# Reading a Nanobody Interface with a DUF3775 Protein, One Mutation at a Time

An arginine on one of the target's helices stands out at this site. The starting nanobody meets it in three ways: with a salt bridge, a backbone hydrogen bond and a hydrophobic side chain. The target is a DUF3775 domain-containing protein from Pseudomonadota. All structures and binding effects here are predicted by computer rather than measured at the bench.

Target sequence: MLDISNAKIAQVIMLSREGKMAEGQLHGFIANLNEDEQASLVAVMWIGREDFDPEDLAEAKRTALAEASAPTEEYLSNQPLLADYLESGLDALGVDVTEAEADVMRR

Starting nanobody: EVQLVESGGRLVRTGGSLRLSCAASGRTSSLSIVGWFRQAPGKEREVVAAIKSSSGKTWHADFVKGRFTISRDNAKNTVYLQMNSLKPEDTAVYYCAAERKGYSVDPLAYWGQGTQVTVSS

Computed backbone of the complex, before any changes:
């Protein structure tokens, strides 16, 4: 179970796809998430990267909390395919990201 | 420890084709993703294509879609980038890079030395 809303994940995806011009906004957005939200975000990314199977979401979240050795915003901002990893992870978890992305764009 | 060595970069004409190779050695089982990056003069490094080590699923940037194809030969621990329909804007140093599995302080810990691709008009 994710401890972060679909809308917040969609916001990260959208900021990541805006590239360098939104890098500060992406960094700040992730930094302002609470610890459980950050762990869920990392776990979704790892599932998209295929480090974890989607069935192991709880283990991925626990690992993200237990092994965090750098600020989450720095770790995730350095992922070259962050948006694509997150979308793949949501797809593997059966979460429809299209509606969440549409909601973010409505602001 | 993983080492990545690129090869195959050279001068080619617009419309030409070229295949880059990235030979991996060492503890390659620790890798989640192997990818190709490029950096043109005065530009930031950008991801071109990637392949997931476990599934072999591929990803390609929109700017190379239909022209470049990443592939691998597991027996040789080698990842390839087939580059077709080359344009002058593809001129760059191409790097092979790899991401480590799990939570790593430096997720892109492994980089090759780069191979120069130059596309003349």
């Amino acid at each position: 179970m994710l401890d972060i809303s679909n809308a917040k994940i969609a916001q990260v995806i959208m900021l990541s796809r805006e590239g360098k011009m939104a890098e500060g906004q992406l960094h700040g957005f992730i930094a302002n998430l609470n610890e459980d939200e950050q762990a869920s975000l990392v776990a979704v990314m790892w599932i998209g990267r295929e480090d974890f199977d989607p069935e192991d979401l709880a283990e991925a979240k626990r690992t993200a909390l237990a092994e965090a050795s750098a600020p989450t915003e720095e770790y995730l901002s350095n992922q070259p395919l962050l948006a694509d990893y997150l979308e793949s992870g949501l797809d593997a978890l059966g979460v429809d990201v299209t509606e969440a992305e549409a909601d973010v764009m409505r602001r | 420890e993983v080492q990545l060595v690129e090869s195959g970069g050279r001068l080619v004409r617009t419309g030409g084709s070229l295949r880059l190779s990235c030979a991996a050695s060492g503890r390659t089982s620790s890798l989640s993703i192997v990818g190709w990056f490029r950096q043109a003069p005065g530009k930031e490094r950008e991801v071109v294509a990637a392949i997931k080590s476990s599934s072999g699923k591929t990803w390609h940037a929109d700017f190379v879609k239909g022209r470049f194809t990443i592939s691998r030969d597991n027996a040789k621990n080698t990842v390839y980038l087939q580059m077709n329909s080359l344009k002058p804007e593809d001129t760059a140093v191409y790097y092979c890079a790899a991401e480590r599995k799990g939570y790593s302080v430096d997720p892109l810990a492994y980089w090759g030395q780069g191979t120069q691709v130059t596309v003349s008009s």

Residues are numbered sequentially along each chain, without an antibody numbering scheme. Each candidate adds one nanobody mutation to the parent, the best design so far, and is compared with it.

## S55→K

Q: What does lysine do at this CDR2 position?

A: The calculation disfavors it. S55 hydrogen-bonds to target E50, so a positive charge might seem a natural partner, but the candidate cannot be placed reliably on the target. The short hydroxyl may simply fit better.

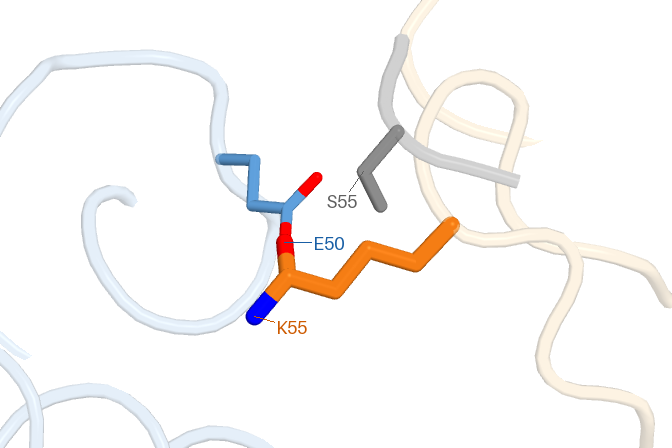
S55→K beside target E50, with the old side chain in gray, the new one in orange and target residues in blue. Dashes in these pictures mark polar contacts in a single prediction; the discussion ignores those that don't recur across predictions.

## I33→F

Q: How does an aromatic ring fare in CDR1?

A: It is inferior by the score. I33 rests against target R49 and Y85, whereas phenylalanine yields no dependable binding arrangement. The ring is plausibly too bulky for this space.

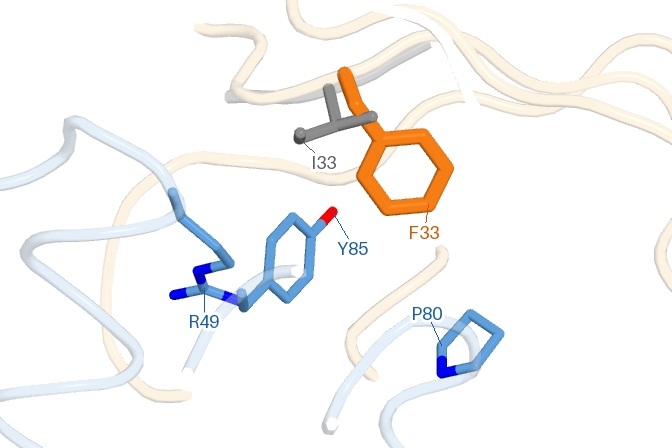
I33→F with target R49, P80 and Y85.

## I33→P

Q: What about proline at the same position?

A: Proline is also disfavored. The model becomes too uncertain to show whether packing on target R49 and Y85 survives. Proline restricts the backbone and removes its amide hydrogen, which could distort CDR1.

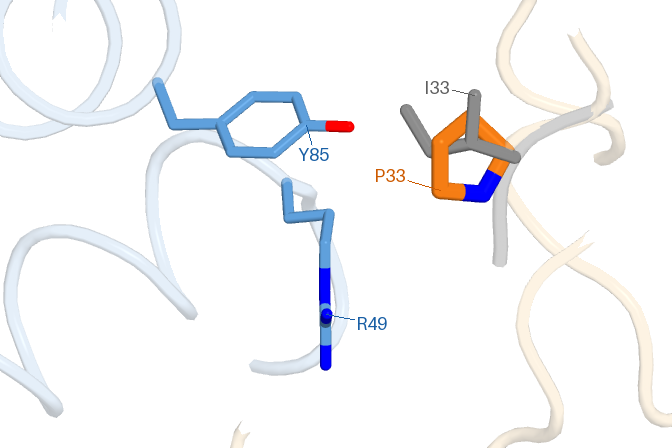
I33→P laid onto the parent's pose, with target R49 and Y85.

## Y103→F

Q: What happens when this CDR3 tyrosine becomes phenylalanine?

A: By the score, the candidate is inferior. Y103 nestles among target W46, E67, A68 and Y75 and hydrogen-bonds to the target backbone at A70. Without the hydroxyl, no convincing complex emerges, suggesting that a polar group helps seat the ring.

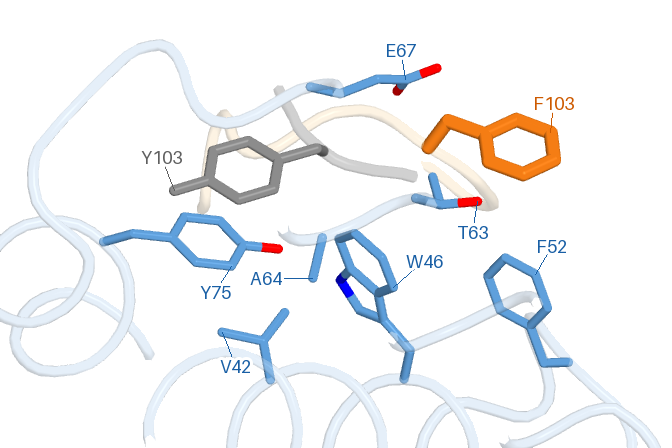
Y103→F among target residues including W46, E67 and Y75.

## K101→R

Q: How does trading one positive residue for another play out in CDR3?

A: The trade is disfavored by the calculation. K101 lies against target D51, but with arginine the nanobody's placement is uncertain. Since the charge is unchanged, shape may matter here.

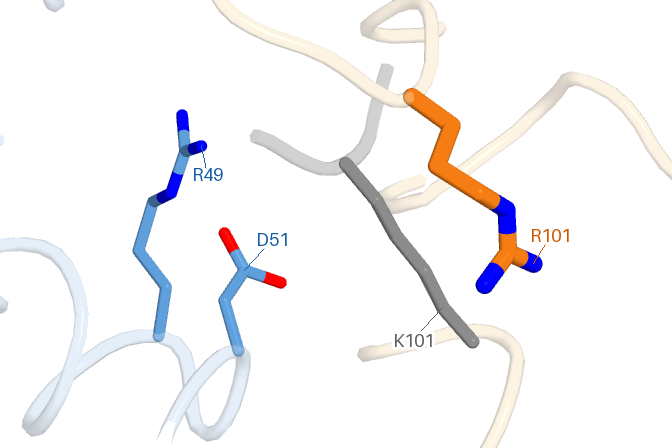
K101→R near target R49 and D51.

## V105→K

Q: What is the effect of a charge in place of this CDR3 valine?

A: The score is about level, and the parent stays. Both side chains only graze target S69, so this position probably contributes little.

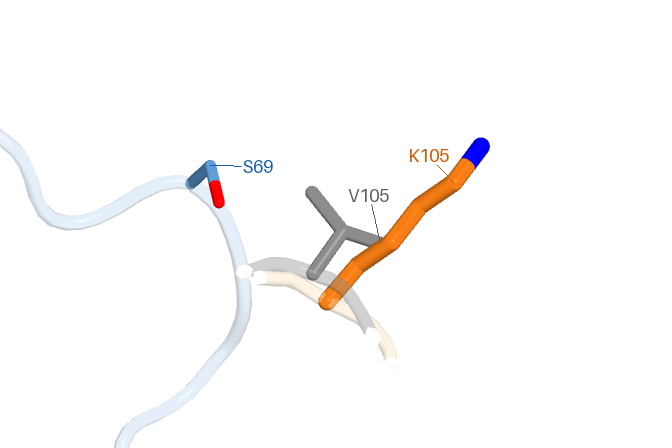
V105→K next to target S69.

## S32→H

Q: How does histidine compare with serine in CDR1?

A: It is inferior by the score. S32 only brushes target R49 and D51, yet histidine leaves the docking in doubt. Such light contacts do not explain the result, though space may be limited.

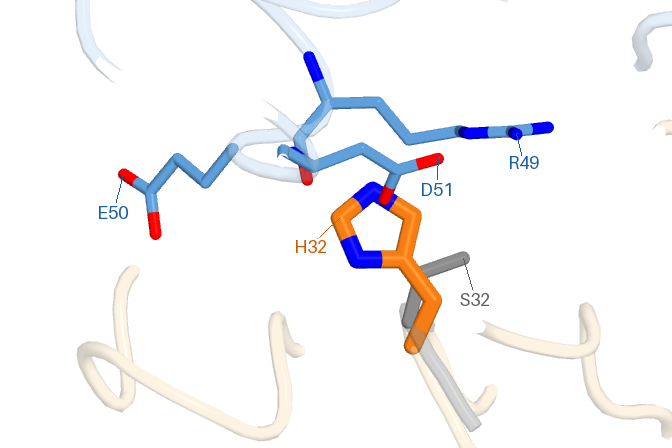
S32→H laid onto the parent's pose, with target R49, E50 and D51.

## L108→T

Q: What does a smaller, polar residue do late in CDR3?

A: The calculation disfavors threonine. L108 sits against target P80, and the candidate has no trustworthy pose. The proline's nonpolar ring likely needs a more hydrophobic partner.

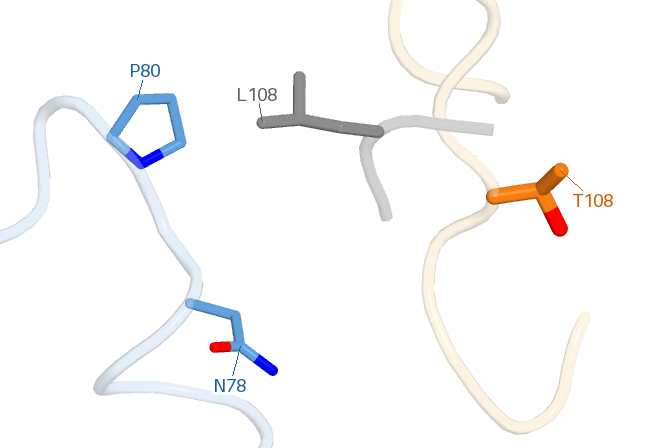
L108→T laid onto the parent's pose, with target N78 and P80.

## S54→K

Q: How does lysine fare at position 54 of CDR2?

A: It is superior by the score, and this candidate becomes the parent. The serine's hydrogen bond to target E50 gives way to a salt bridge with target D53. Lysine's length and charge appear to suit this acidic loop, although the same substitution one position along was disfavored.

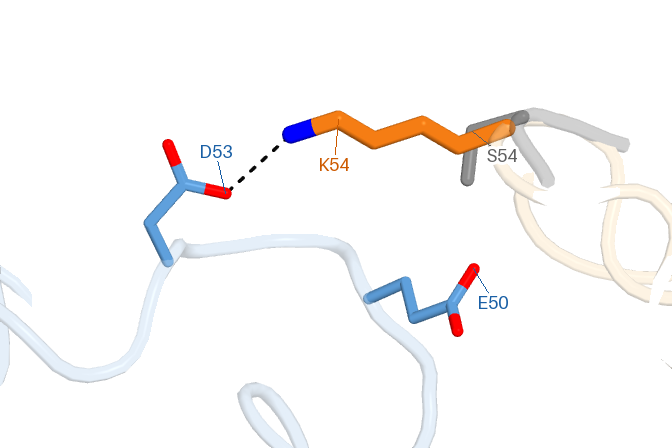
S54→K with target E50 and D53.

## Y103→W

Q: What comes of a larger ring at this CDR3 position?

A: The calculation has no clear preference, so tyrosine stays. Tryptophan keeps the contacts with target W46, E67, A68 and Y75, reaches target V42 and hydrogen-bonds to target S69. Nanobody K54 also settles against target E50. Together with the phenylalanine result, this suggests that the site prefers an aromatic side chain able to donate a hydrogen bond.

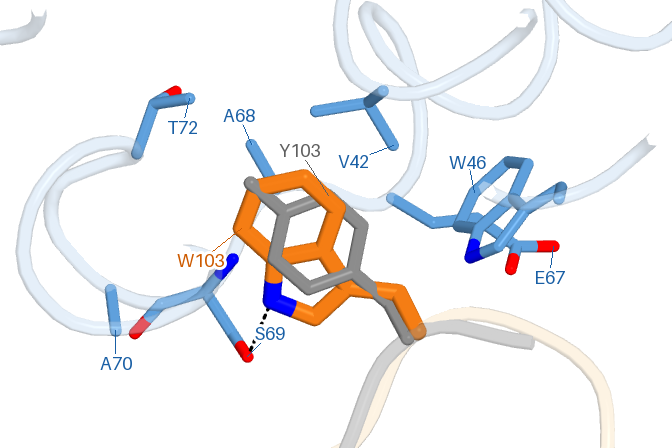
Y103→W among target residues including V42, W46, E67, A68 and S69.

## S32→N

Q: How is asparagine received at this CDR1 position?

A: It is disfavored. Serine skims target R49 and D51, while asparagine skims only D51, and the nanobody shifts. Its V47 and V105 gain packing on target P80 and W46, respectively, but its I33 leaves target R49 and Y85. Nanobody E99 loses target P80 and approaches the like-charged target D51. With histidine also inferior, a small residue seems preferable.

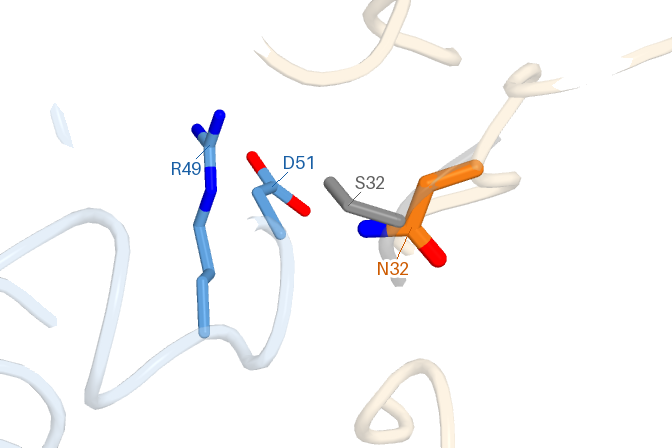
S32→N near target R49 and D51.

## I33→V

Q: What follows from shortening this CDR1 isoleucine by one carbon?

A: The candidate is far superior by the score and becomes the parent, carrying I33→V/S54→K. Valine touches the same target residues, R49 and Y85, while nanobody K54 gains packing on target E50. These contacts alone do not explain so large a gain. Perhaps valine allows a closer fit without phenylalanine's bulk or proline's backbone constraint.

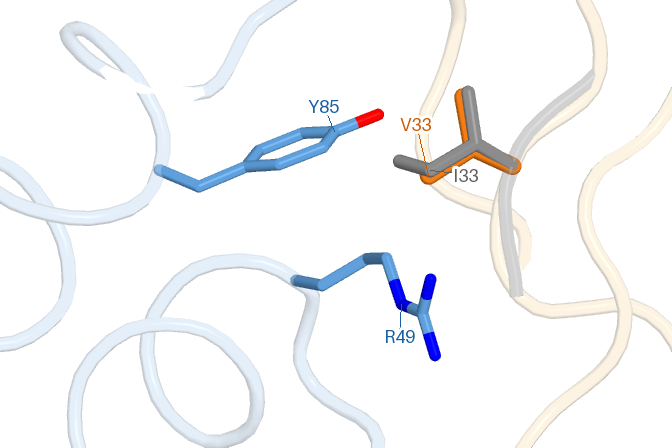
I33→V with target R49 and Y85.

## A50→W

Q: What happens when tryptophan replaces this CDR2 alanine?

A: The calculation strongly disfavors it. Alanine hardly reaches target L81, whereas tryptophan presses on target L81 and D84 and hydrogen-bonds to the latter. Elsewhere, nanobody S32 and G102 lose hydrogen bonds to target R49 and Y75, respectively, and nanobody E99 parts from target P80. Although nanobody Y103 gains contact with target A64, the added bulk seems to unsettle more than it contributes.

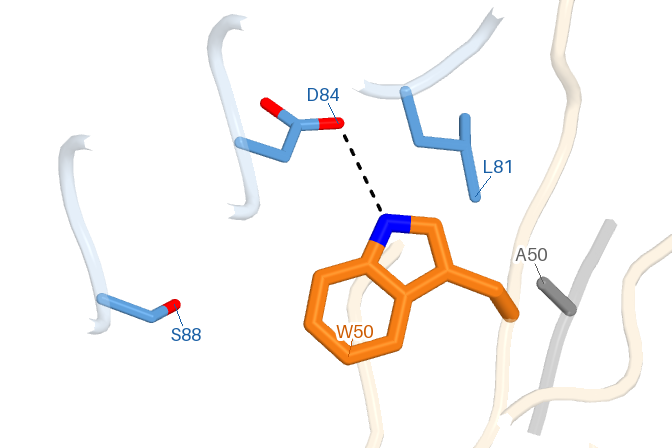
A50→W with target L81, D84 and S88.

## G102→I

Q: How does adding a side chain to this CDR3 glycine turn out?

A: The result is inferior by the score. Glycine's backbone hydrogen-bonds to target R49, D51 and Y75. Isoleucine packs against target W46, D51 and F52 but keeps only the bond to D51. The new packing apparently cannot repay the lost bonds.

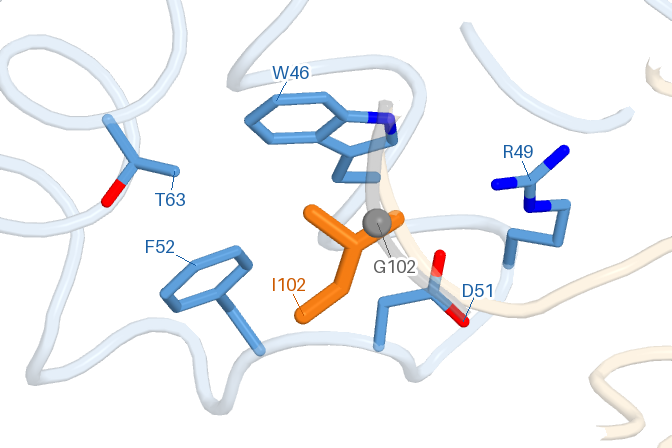
G102→I among target residues including W46, R49, D51 and F52.

## K57→G

Q: What does removing this CDR2 side chain do?

A: The score barely moves, and the parent is kept. Lysine makes only glancing contact with target E50, and glycine has no lasting partner. Nanobody E44 gains packing on target K20. Position 57 looks peripheral.

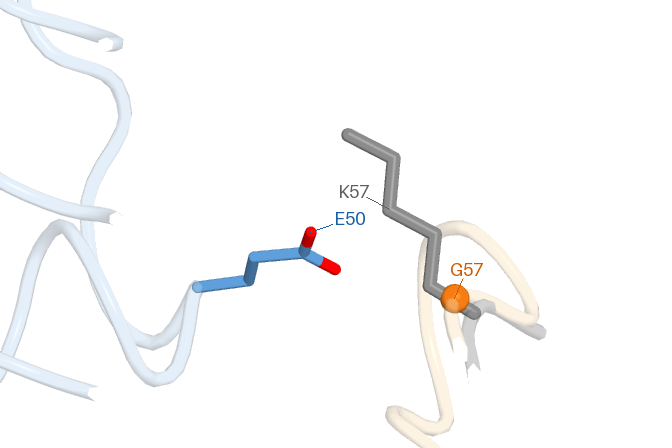
K57→G near target E50.

## P107→V

Q: How does valine compare with this CDR3 proline?

A: They are roughly tied by the score, so proline remains. Both lie against target N78 and Q79, and valine also reaches target Y75. A compact nonpolar side chain may be all this spot requires.

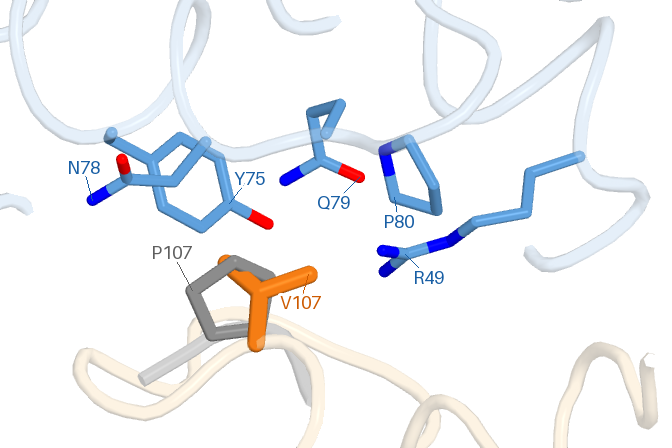
P107→V with target residues including Y75, N78 and Q79.

## L108→I

Q: What results from swapping this CDR3 leucine for its isomer?

A: The calculation favors isoleucine, and the mutation is kept. Both residues rest on target P80. Farther off, nanobody Y103 gains packing on target V42 and A64 and a hydrogen bond to the A64 backbone, while nanobody E99 loses contact with target P80. Moving the branch point may reseat CDR3, but threonine branches at the same carbon and was disfavored, so hydrophobic bulk probably matters too.

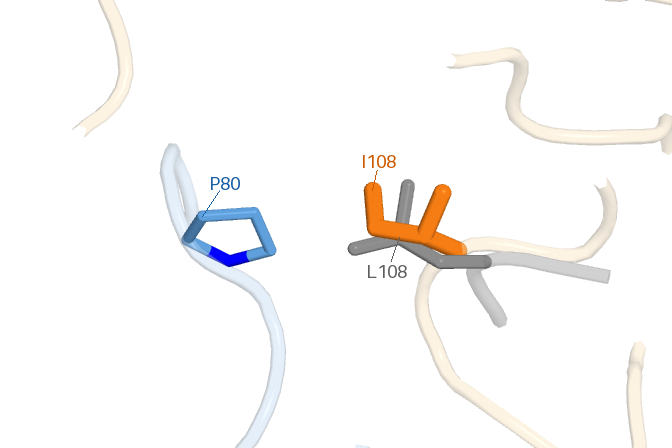
L108→I beside target P80.

## I33→V/S54→K/L108→I

The best design overall combines these mutations. It is far superior to the start by the score, and its interface is predicted with confidence.

Final nanobody: EVQLVESGGRLVRTGGSLRLSCAASGRTSSLSVVGWFRQAPGKEREVVAAIKSKSGKTWHADFVKGRFTISRDNAKNTVYLQMNSLKPEDTAVYYCAAERKGYSVDPIAYWGQGTQVTVSS

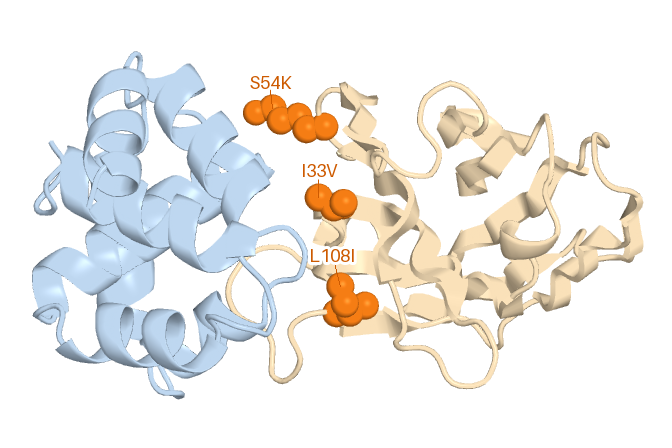
The whole final complex, with the target in pale blue, the nanobody in pale orange and the I33→V/S54→K/L108→I side chains as orange spheres.

## What this target wants from a binder

Around target R49 and Y85, the predictions favor a compact valine at nanobody position 33. The best design also keeps a small serine at 32 and a glutamate at 99, both bonding to the arginine. For the target's acidic loop, the favored pairing is lysine at 54, reaching D53, and serine at 55, bonding to E50.

In CDR3, the predictions favor lysine at 101, glycine at 102 for its backbone hydrogen bonds, a hydrogen-bonding aromatic at 103, and isoleucine at 108 against target P80. Nanobody F37, E44, V47, K52, W59 and R100 also carry the modelled interface, though, like E99, they were not varied. Positions 57, 105 and 107 tolerate the substitutions tried.

The calculations argue against enlarging nanobody positions 32, 33, 50, 55 or 102, and against proline at 33, arginine at 101, phenylalanine at 103 or threonine at 108. Extra packing is disfavored here when it comes at the cost of existing hydrogen bonds to target R49 and Y75.